# Mutating an antibody Fv against a Flavobacterium PRC-barrel protein

The starting design was an antibody Fv modelled against a PRC-barrel domain-containing protein from Flavobacterium. All structures and outcomes here were computed, and none was measured.

Target: MKLDKTKIIYEKWEQLSNKKVKLLLKDGSEKIGNIESFTHGTNSFIEYWILNKTNKPFNLLIEDGEWIKSSDLLEIYFYEDHSIIIL

Starting design: VH: QVQLKESGPGLVAPSQSLSITCTVSGFSIDPRSANWVRQPPEKGLEWLGMIRGLGRTYYNSALKSRLSITKDNSKSQVFLKMNSLQTDDTARYYCAMGPSRDKKLYWGQGTLVTVSA VL: NIMMTQSPSSLAVSAGEKVTMSCKSSQSLYDDDYGKNMLAWYQQKPGQSPKLLIYWASDRYSGVPDRFTGSGSGTDFTLTINSVQTEDLAVYYCHQAYEGGTFGGGTKLEIK

Modelled complex:
């Protein structure tokens, strides 16, 4: 069985909450933002990563959260401590 | 079909605590912010607080010492607890779910809580 | 909390008339990261839950008629109803989402 790295990451989610990250995607693109939330899936514990591009919490407004699928994600870089998680 | 249903005690004595549950069906609450808003009879709306998708909470500063918002994603429930109730806490209490990919915002019908001796 | 002041507290107009109501915040609601004002307008008809009309100060929510127009920026915001219909009888609230949340006191619209 392959290790589901997203479950390991989720188990430490409080350490990741509101952290500024850079996501490197398989298509070579990069997405920068703060981790707002996750969704769960059947093939991985975290199916989507939801980025907030602002310092403000999502609220009763219609917000531009960006949804990144875990299967499209290569690497997460954390700006605060310069650590990297490779998926 | 989407439903938000607030369930609360109806009548509460002064100095007691209020607990209200918002039960959600029709979508996952995981990614959404959840908000509590109250409205005293014939008065305006008052935002109480919110819980973000990863559990961080924000509260109305005037009420912060008396409020606690939590949720249980597996049960699709959001909880409001308010301590030290007084008669001016009598209000209709609403839960509201912030948007997700669907760009939709959802409000419950609210539940009336009366604080009376 | 950011203070939100709405005016007038109530008004009455005839159907077909233009209505303007004001919402002022105690500090700017403009968010540099999004380039948008974090201000919403809600409509609450008698006996109903609040319904979102306008978000980001000027964007209409899904299904909202184009007679509803939001404008303004920073600390001064306006909701305009260009040709009031009888079904527009409601209280209108502004709501800031810049820091926590605050509703204004509401403007009650009556139709003569």
């Amino acid at each position: 069985m392959k290790l589901d790295k997203t479950k390991i990451i989720y188990e430490k989610w409080e350490q990741l909450s509101n952290k500024k990250v850079k996501l490197l995607l398989k298509d070579g693109s990069e997405k920068i933002g703060n981790i707002e939330s996750f969704t769960h899936g059947t093939n991985s514990f975290i199916e989507y990563w939801i980025l907030n591009k602002t310092n403000k919490p999502f609220n009763l407004l219609i917000e531009d959260g960006e949804w990144i699928k875990s299967s499209d994600l290569l690497e997460i870089y954390f700006y605060e401590d310069h650590s990297i998680i490779i998926l | 079909q989407v439903q938000l249903k607030e369930s609360g005690p109806g009548l509460v004595a002064p100095s007691q605590s209020l607990s209200i549950t918002c039960t959600v069906s029709g979508f996952s609450i995981d990614p959404r912010s959840a908000n509590w808003v109250r409205q005293p009879p014939e008065k305006g709306l008052e935002w109480l607080g919110m819980i973000r998708g990863l559990g961080r909470t924000y509260y109305n500063s005037a009420l912060k010492s008396r409020l606690s918002i939590t949720k249980d994603n597996s049960k699709s429930q959001v909880f409001l607890k308010m301590n030290s109730l007084q008669t001016d806490d009598t209000a209709r209490y609403y839960c509201a779910m912030g948007p997700s990919r669907d760009k939709k915002l959802y409000w419950g019908q609210g539940t009336l809580v009366t604080v009376s001796a | 909390n950011i203070m939100m002041t709405q005016s007038p507290s109530s008004l009455a107009v005839s159907a077909g008339e233009k209505v303007t109501m004001s919402c002022k915040s105690s500090q700017s609601l403009y968010d540099d990261d999004y380039g948008k004002n974090m201000l919403a307008w809600y409509q609450q008809k008698p006996g109903q839950s609040p319904k979102l009309l306008i978000y980001w100060a000027s964007d209409r929510y899904s299904g909202v008629p184009d007679r509803f127009t939001g404008s303004g920026s920073g600390t001064d915001f306006t909701l305009t109803i260009n040709s009031v219909q009888t079904e527009d009888l409601a209280v209108y609230y502004c709501h800031q989402a810049y820091e926590g949340g605050t509703f204004g006191g509401g403007t009650k619209l009556e139709i003569k």

Residues are numbered sequentially along each chain. H: and L: mark the binder's heavy and light chains, and target residues have no prefix.

Both chains gathered around the target loop from Lys56 to Ile62, placing H:Leu105 against Leu60 and L:Trp56 against Leu61. Alongside, CDR-H2 met the strand from Ile35 to Phe38, where H:Arg52 formed a salt bridge with Glu36. Each mutant was built on, and compared with, the best design so far, called the template.

## 1. H:Y58R + L:A40M

H:Tyr58 rested on Pro57, while L:Ala40 only grazed Leu61. The mutations left the binder's predicted hold as it was, and the template stood. The methionine reached Leu60 and Leu61, but the arginine hardly met Pro57, so a hydrophobic gain may have offset a loss.

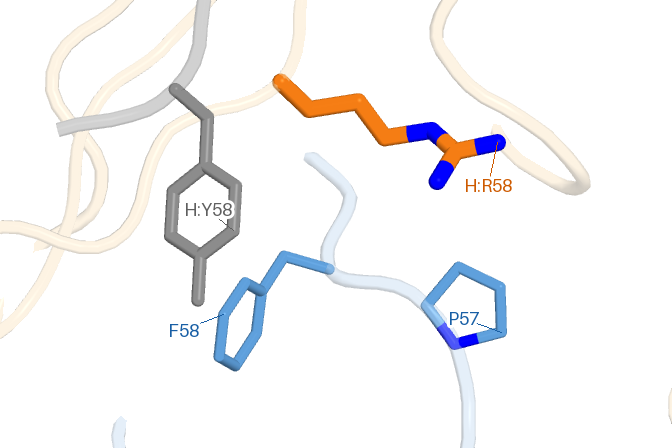
H:Y58R near Pro57 and Phe58, with the old side chain gray, the new one orange and target residues blue. Only one of the repeated predictions is pictured each time, with dashes for its possible hydrogen bonds; only those that persist from model to model count as bonds in the text.

## 2. H:P99N + L:M38Y

H:Pro99 lay against Leu61 and Ile62, and L:Met38 against Leu61. The prediction: no real change in binding, so neither mutation was kept. The tyrosine hydrogen-bonded to Thr54 and met Lys56 and Phe58, perhaps compensating for an asparagine that found no steady partner.

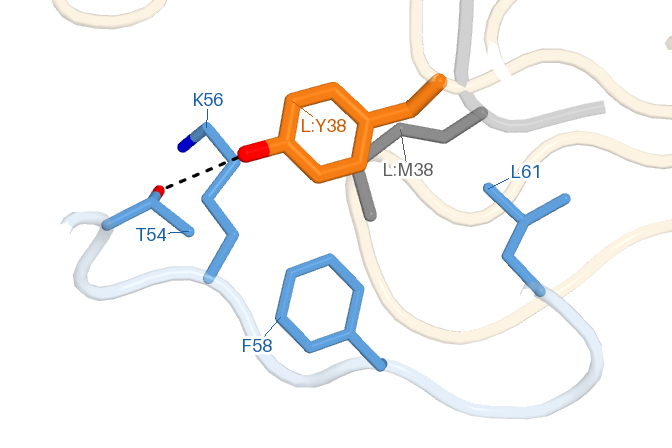
L:M38Y with Thr54, Lys56, Phe58 and Leu61.

## 3. L:Y61E + L:G100T

L:Tyr61 touched Ile62, and the backbone of L:Gly100 hydrogen-bonded to Asn59. With these mutations, the binder appeared in the model to bind about as tightly, and the template was retained. Both contacts lapsed, but H:Pro31 gained Phe38 and His40, and H:Ser33 bonded to Glu63, possibly making up the difference.

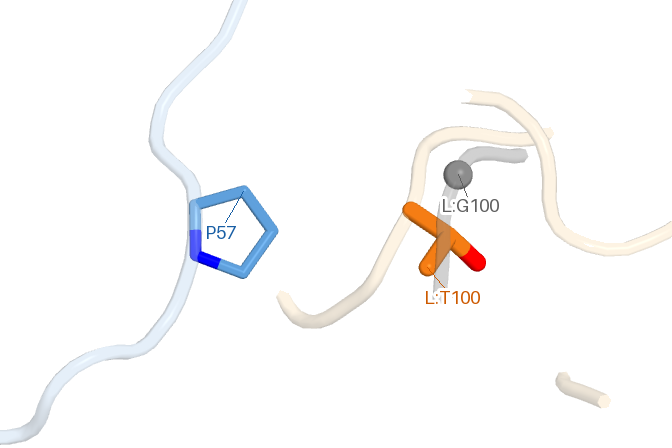
L:G100T beside Pro57.

## 4. H:L105H + L:A97F

H:Leu105 contacted Leu60, and L:Ala97 contacted Leu61. The substitutions were roughly neutral for predicted affinity and were set aside. The histidine moved to Leu61, and the phenylalanine covered Leu61 and Ile62, apparently trading one hydrophobic contact for another.

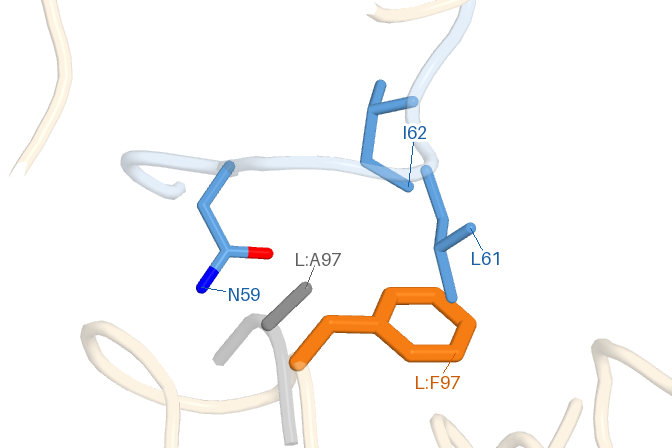
L:A97F with Asn59, Leu61 and Ile62.

## 5. H:L54M + L:A97L

H:Leu54 lay across Trp13, Ser17 and Ile35 through Phe38, while L:Ala97 touched Leu61. The pair tightened the predicted hold and became the template.

The methionine met Asn18 and Glu36, pairing its backbone with that of Glu36. L:Leu97 kept Leu61, added packing against Asn59 and made a backbone hydrogen bond to it as L:Gly100 lost its own. Backbone pairing and fuller coverage of the loop may both have helped, but their effects were not separated.

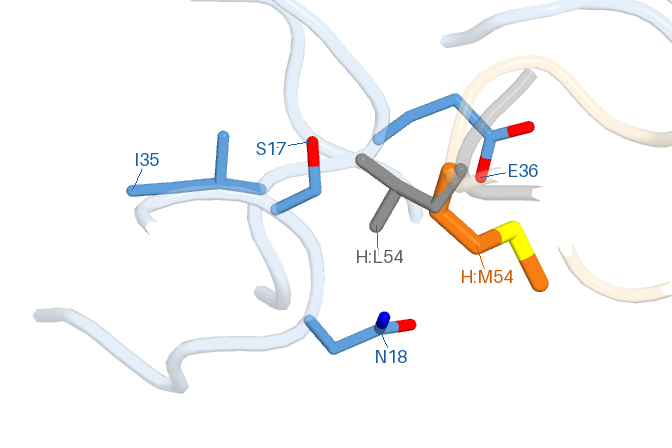
H:L54M with Ser17, Asn18, Ile35 and Glu36, the old binder overlaid on the new pose.

## 6. H:G98N + H:P99W

H:Gly98 scarcely reached Leu60, and H:Pro99 lay against Leu61, Ile62 and Glu63. The prediction: a better binder, adopted as the template.

The pose shifted. H:Asn98 hydrogen-bonded to the backbone of Phe58 and Leu61, while H:Trp99 bonded to Ser37 and the Phe38 backbone and leaned on Thr39. An amide can satisfy exposed backbone groups, and an indole combines a broad face with a hydrogen-bond donor. Together they plausibly anchored CDR-H3 to both loop and strand.

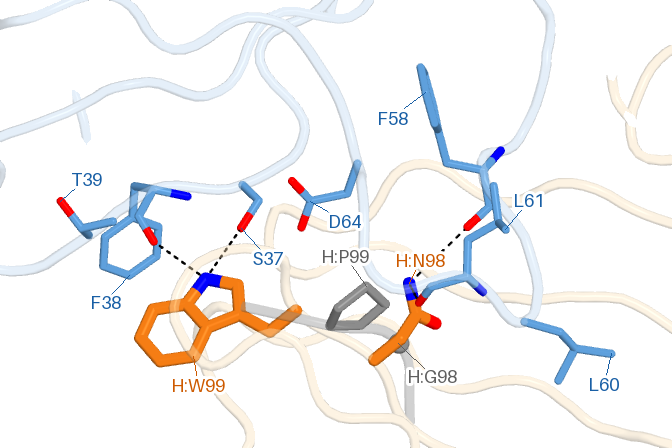
H:G98N + H:P99W with Ser37, Phe38, Thr39, Phe58 and Leu61, the old binder overlaid on the new pose.

## 7. H:K104L + L:Y98H

H:Lys104 brushed Ile62, and L:Tyr98 lay against Lys56. With these mutations, the binder was predicted to bind far less tightly, and they were discarded. The model could not place it reliably, leaving no contacts to explain the decline.

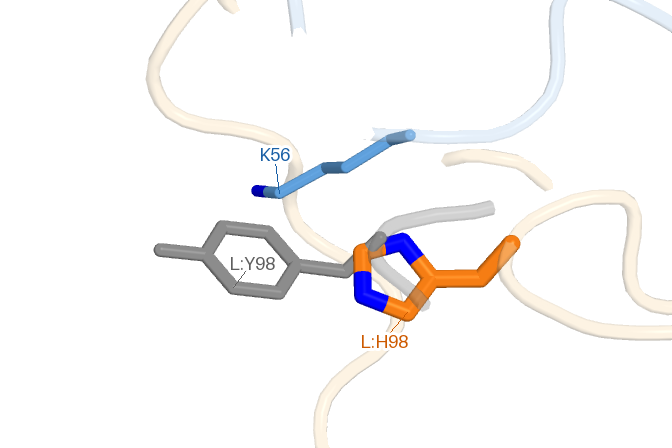
L:Y98H beside Lys56.

## 8. H:M54L + H:R101G

H:Met54 now covered Tyr10, Trp13 and Ile35 through Phe38, while H:Arg101 touched Thr39 and Trp67. The substitutions enhanced predicted affinity and were carried forward.

The restored leucine kept the methionine's contacts and added a backbone hydrogen bond to Trp13, whereas the glycine barely reached Trp67. Leucine may have suited the shifted pose, or removing a long, charged side chain may have eased the fit of CDR-H3.

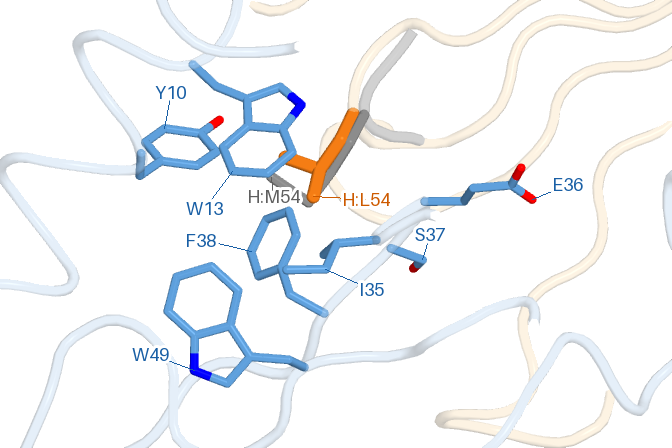
H:M54L with Tyr10, Trp13 and Ile35 through Phe38.

## 9. H:L54F + L:Y61E

H:Leu54 sat between the Trp13 helix and the strand, and L:Tyr61 touched Ile62. The pair left the predicted hold far looser, with no dependable pose, and the template stood. Since L:Y61E had been tolerated in mutant 3, suspicion fell on the phenylalanine, perhaps too bulky for a site that accepted leucine and methionine. That earlier test, however, used a different template.

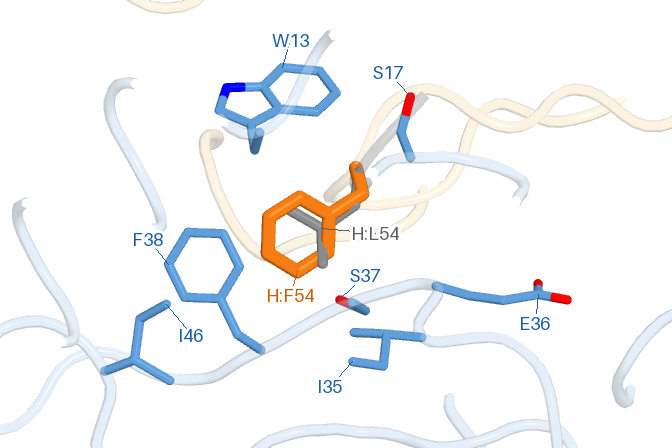
H:L54F with Trp13, Ser17 and Ile35 through Phe38.

## 10. H:S100R + L:W56F

H:Ser100 hydrogen-bonded to Asp64 and Trp67, and L:Trp56 spanned Phe58, Leu61 and Glu63. The prediction: a much worse binder, which was dropped. The arginine only skimmed Trp67, and the phenylalanine only skimmed Leu61. Despite the nearby acids, arginine formed no salt bridge, perhaps for lack of room, while the smaller ring probably covered too little of the loop.

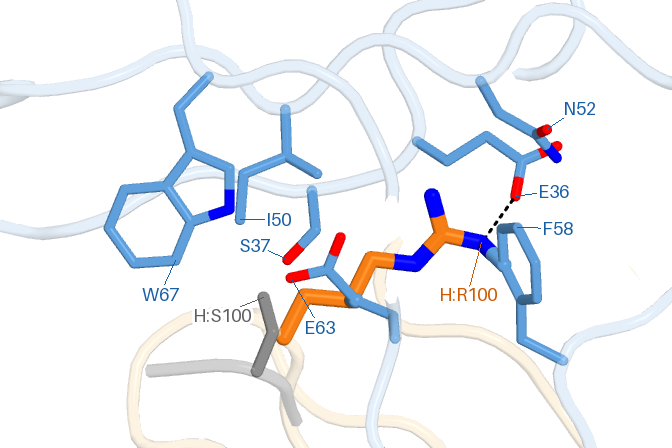
H:S100R with Glu36, Glu63 and Trp67 among its neighbours.

## 11. H:D30G + H:R52N

H:Asp30 hydrogen-bonded to Tyr10, and H:Arg52 formed salt bridges with Glu36 and Asp64. With these mutations, the modelled binder appeared to bind far less tightly, and the template remained. The glycine lost the Tyr10 bond. The asparagine still bonded to Glu36 but, being short and neutral, could not bridge the acids. Either loss could have contributed.

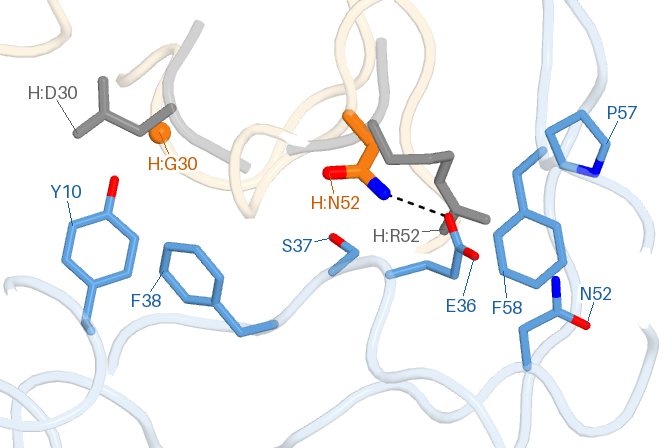
H:D30G + H:R52N with Tyr10, Glu36, Ser37 and Phe38.

## 12. H:W99V + L:L97W

H:Trp99 engaged Ser37 through Thr39, and L:Leu97 touched Asn59 and Leu61. The substitutions sharply reduced predicted affinity and were not kept. L:Trp97 retained the leucine's partners, but H:Val99 had no steady contact. The missing indole was the likelier cause, although crowding by the new tryptophan could not be excluded.

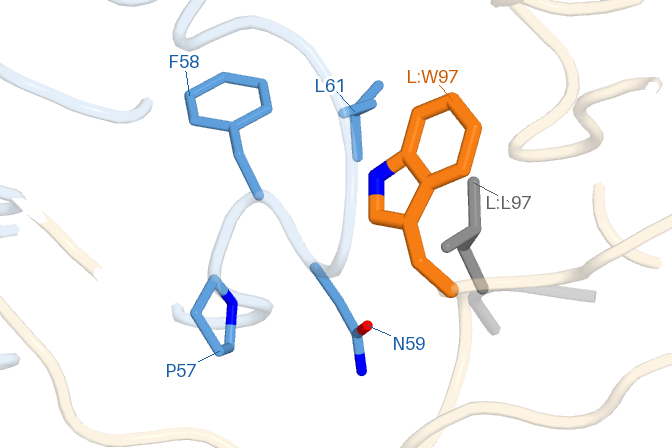
L:L97W with Pro57, Phe58, Asn59 and Leu61, the old binder overlaid on the new pose.

## 13. H:W99L + L:A40T

H:Trp99 was bonded to the strand, while L:Ala40 lay at the fringe of Leu61. The mutations greatly loosened the predicted hold, so the template stayed. The pose shifted, and neither new residue made lasting contact. Like valine, leucine lacks a side-chain donor, which suggested that hydrophobicity alone could not replace H:Trp99.

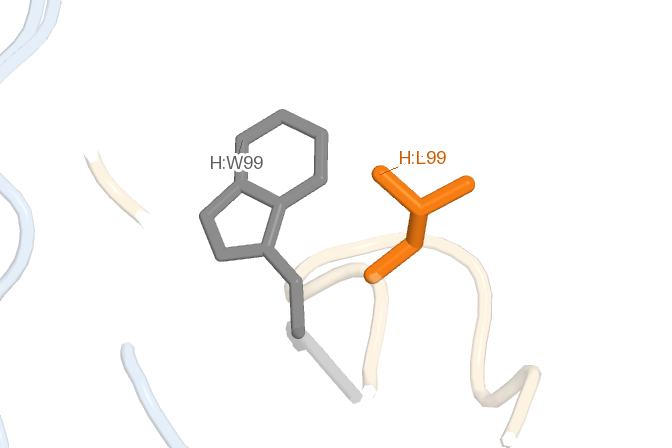
H:W99L, the old binder overlaid on the new pose, with no target residue near enough to draw.

## 14. H:P31G + H:L105T

H:Pro31 touched Phe38 and made a backbone hydrogen bond to Ser37, while H:Leu105 rested on Leu60. The prediction: a far worse binder, also set aside. Both replacements made only glancing contact, and framework residue H:Val37 lost Leu60. Glycine may have loosened CDR-H1, and the small, polar threonine may have left Leu60 poorly enclosed.

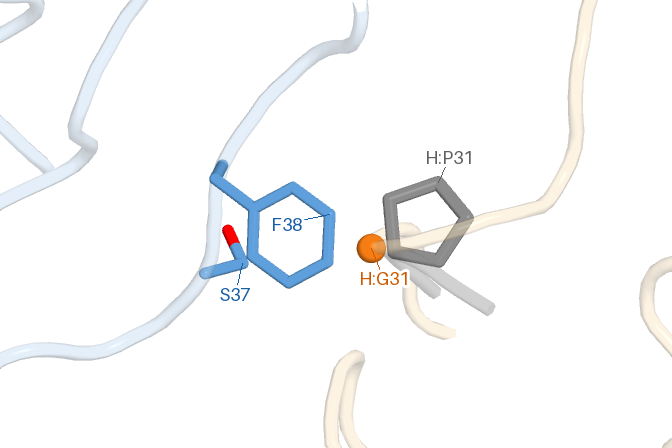
H:P31G beside Ser37 and Phe38.

## 15. H:R52G + L:Y98T

H:Arg52 bridged Glu36 and Asp64, and L:Tyr98 lay against Lys56. With these mutations, the binder was expected to bind less tightly, and the template was retained. The threonine preserved the Lys56 contact, but the glycine gave up the salt bridges, again suggesting that positive charge mattered. The contacts did not explain why the decline was milder than in mutant 11.

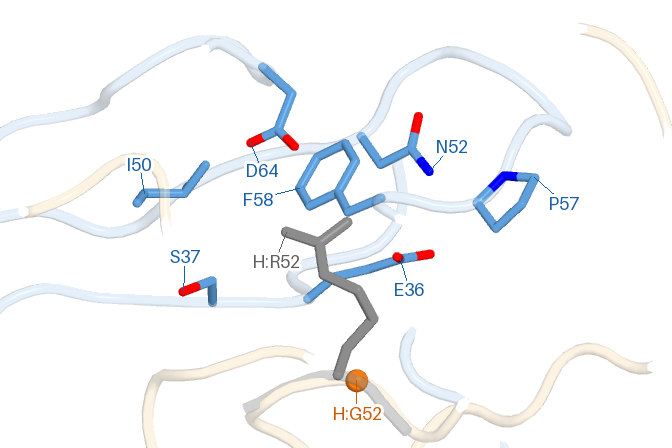
H:R52G with Glu36, Pro57, Phe58 and Asp64.

## 16. H:L105G + L:Y34F

H:Leu105 touched Leu60, and L:Tyr34 touched Phe58. The substitutions greatly reduced predicted affinity and were discarded. The phenylalanine kept Phe58 and added Thr54, whereas the glycine lost contact. Histidine had been tolerated at H:105 in mutant 4, on an earlier template, so the position may have needed bulk more than leucine specifically.

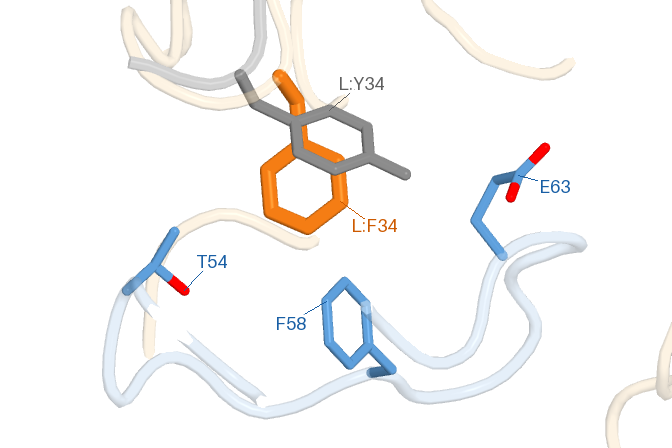
L:Y34F with Thr54, Phe58 and Glu63.

## 17. H:N98F + H:S100L

H:Asn98 hydrogen-bonded to the loop backbone, and H:Ser100 to Asp64 and Trp67. The pair left the predicted hold much looser and was not adopted. The phenylalanine lay against Leu61 through Glu63, and the leucine against Ile50, Glu63 and Trp67, but the hydrogen bonds were gone. Nonpolar packing apparently could not repay the cost of leaving polar groups unpaired.

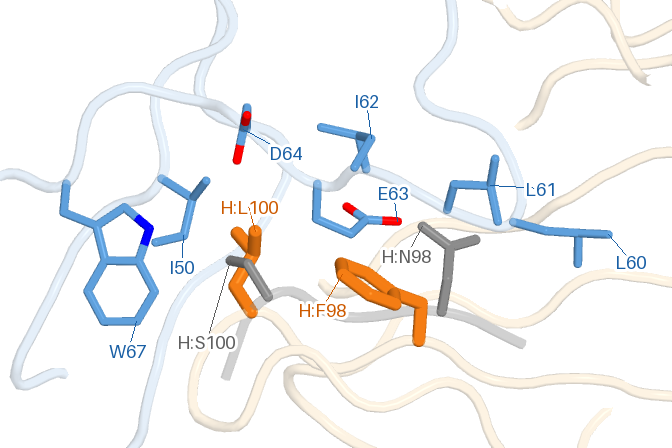
H:N98F + H:S100L with Ile50, Leu61, Glu63, Asp64 and Trp67.

## The resulting design

Mutant 8 was the best overall, with a confidently modelled interface and far better predicted binding than the starting design. It carried H:G98N + H:P99W + H:R101G + L:A97L, with H:54 back to leucine.

Final design: VH: QVQLKESGPGLVAPSQSLSITCTVSGFSIDPRSANWVRQPPEKGLEWLGMIRGLGRTYYNSALKSRLSITKDNSKSQVFLKMNSLQTDDTARYYCAMNWSGDKKLYWGQGTLVTVSA VL: NIMMTQSPSSLAVSAGEKVTMSCKSSQSLYDDDYGKNMLAWYQQKPGQSPKLLIYWASDRYSGVPDRFTGSGSGTDFTLTINSVQTEDLAVYYCHQLYEGGTFGGGTKLEIK

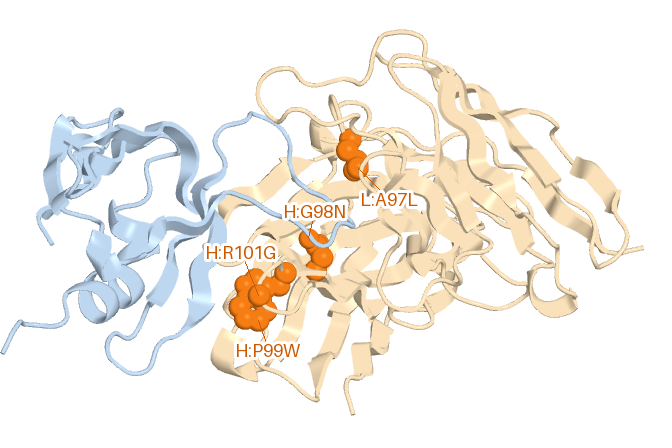
The final complex, with the target pale blue, the binder pale orange and side chains that differ from the start as orange spheres.

## What this target wants from a binder

Because mutations came in pairs, preferences at single positions remained inferences. The predictions favored enclosing Leu60 between the chains with a substantial side chain such as H:Leu105, supported by the framework residues H:Val37, H:Trp47, H:Trp107, L:Tyr42 and L:Phe103. Nearby Leu61 was well covered by the aliphatic L:Leu97 and the broad ring of L:Trp56.

Around this hydrophobic core, they favored matched polar groups: an amide at H:98 for the loop backbone, tryptophan at H:99 for Ser37 through Thr39, serine at H:100 for Asp64 and Trp67, and arginine at H:52 for Glu36 and Asp64. Leucine or methionine at H:54 suited the patch beside Trp13, with H:Asp30 and H:Pro31 securing Tyr10 and Phe38. H:101 could do without a side chain.

They disfavored shrinking H:52, H:105 or L:56, stripping the side chains from H:30 or H:31, putting an aromatic ring at H:54 or arginine at H:100, and exchanging the hydrogen-bonding residues at H:98 through H:100 for purely nonpolar ones.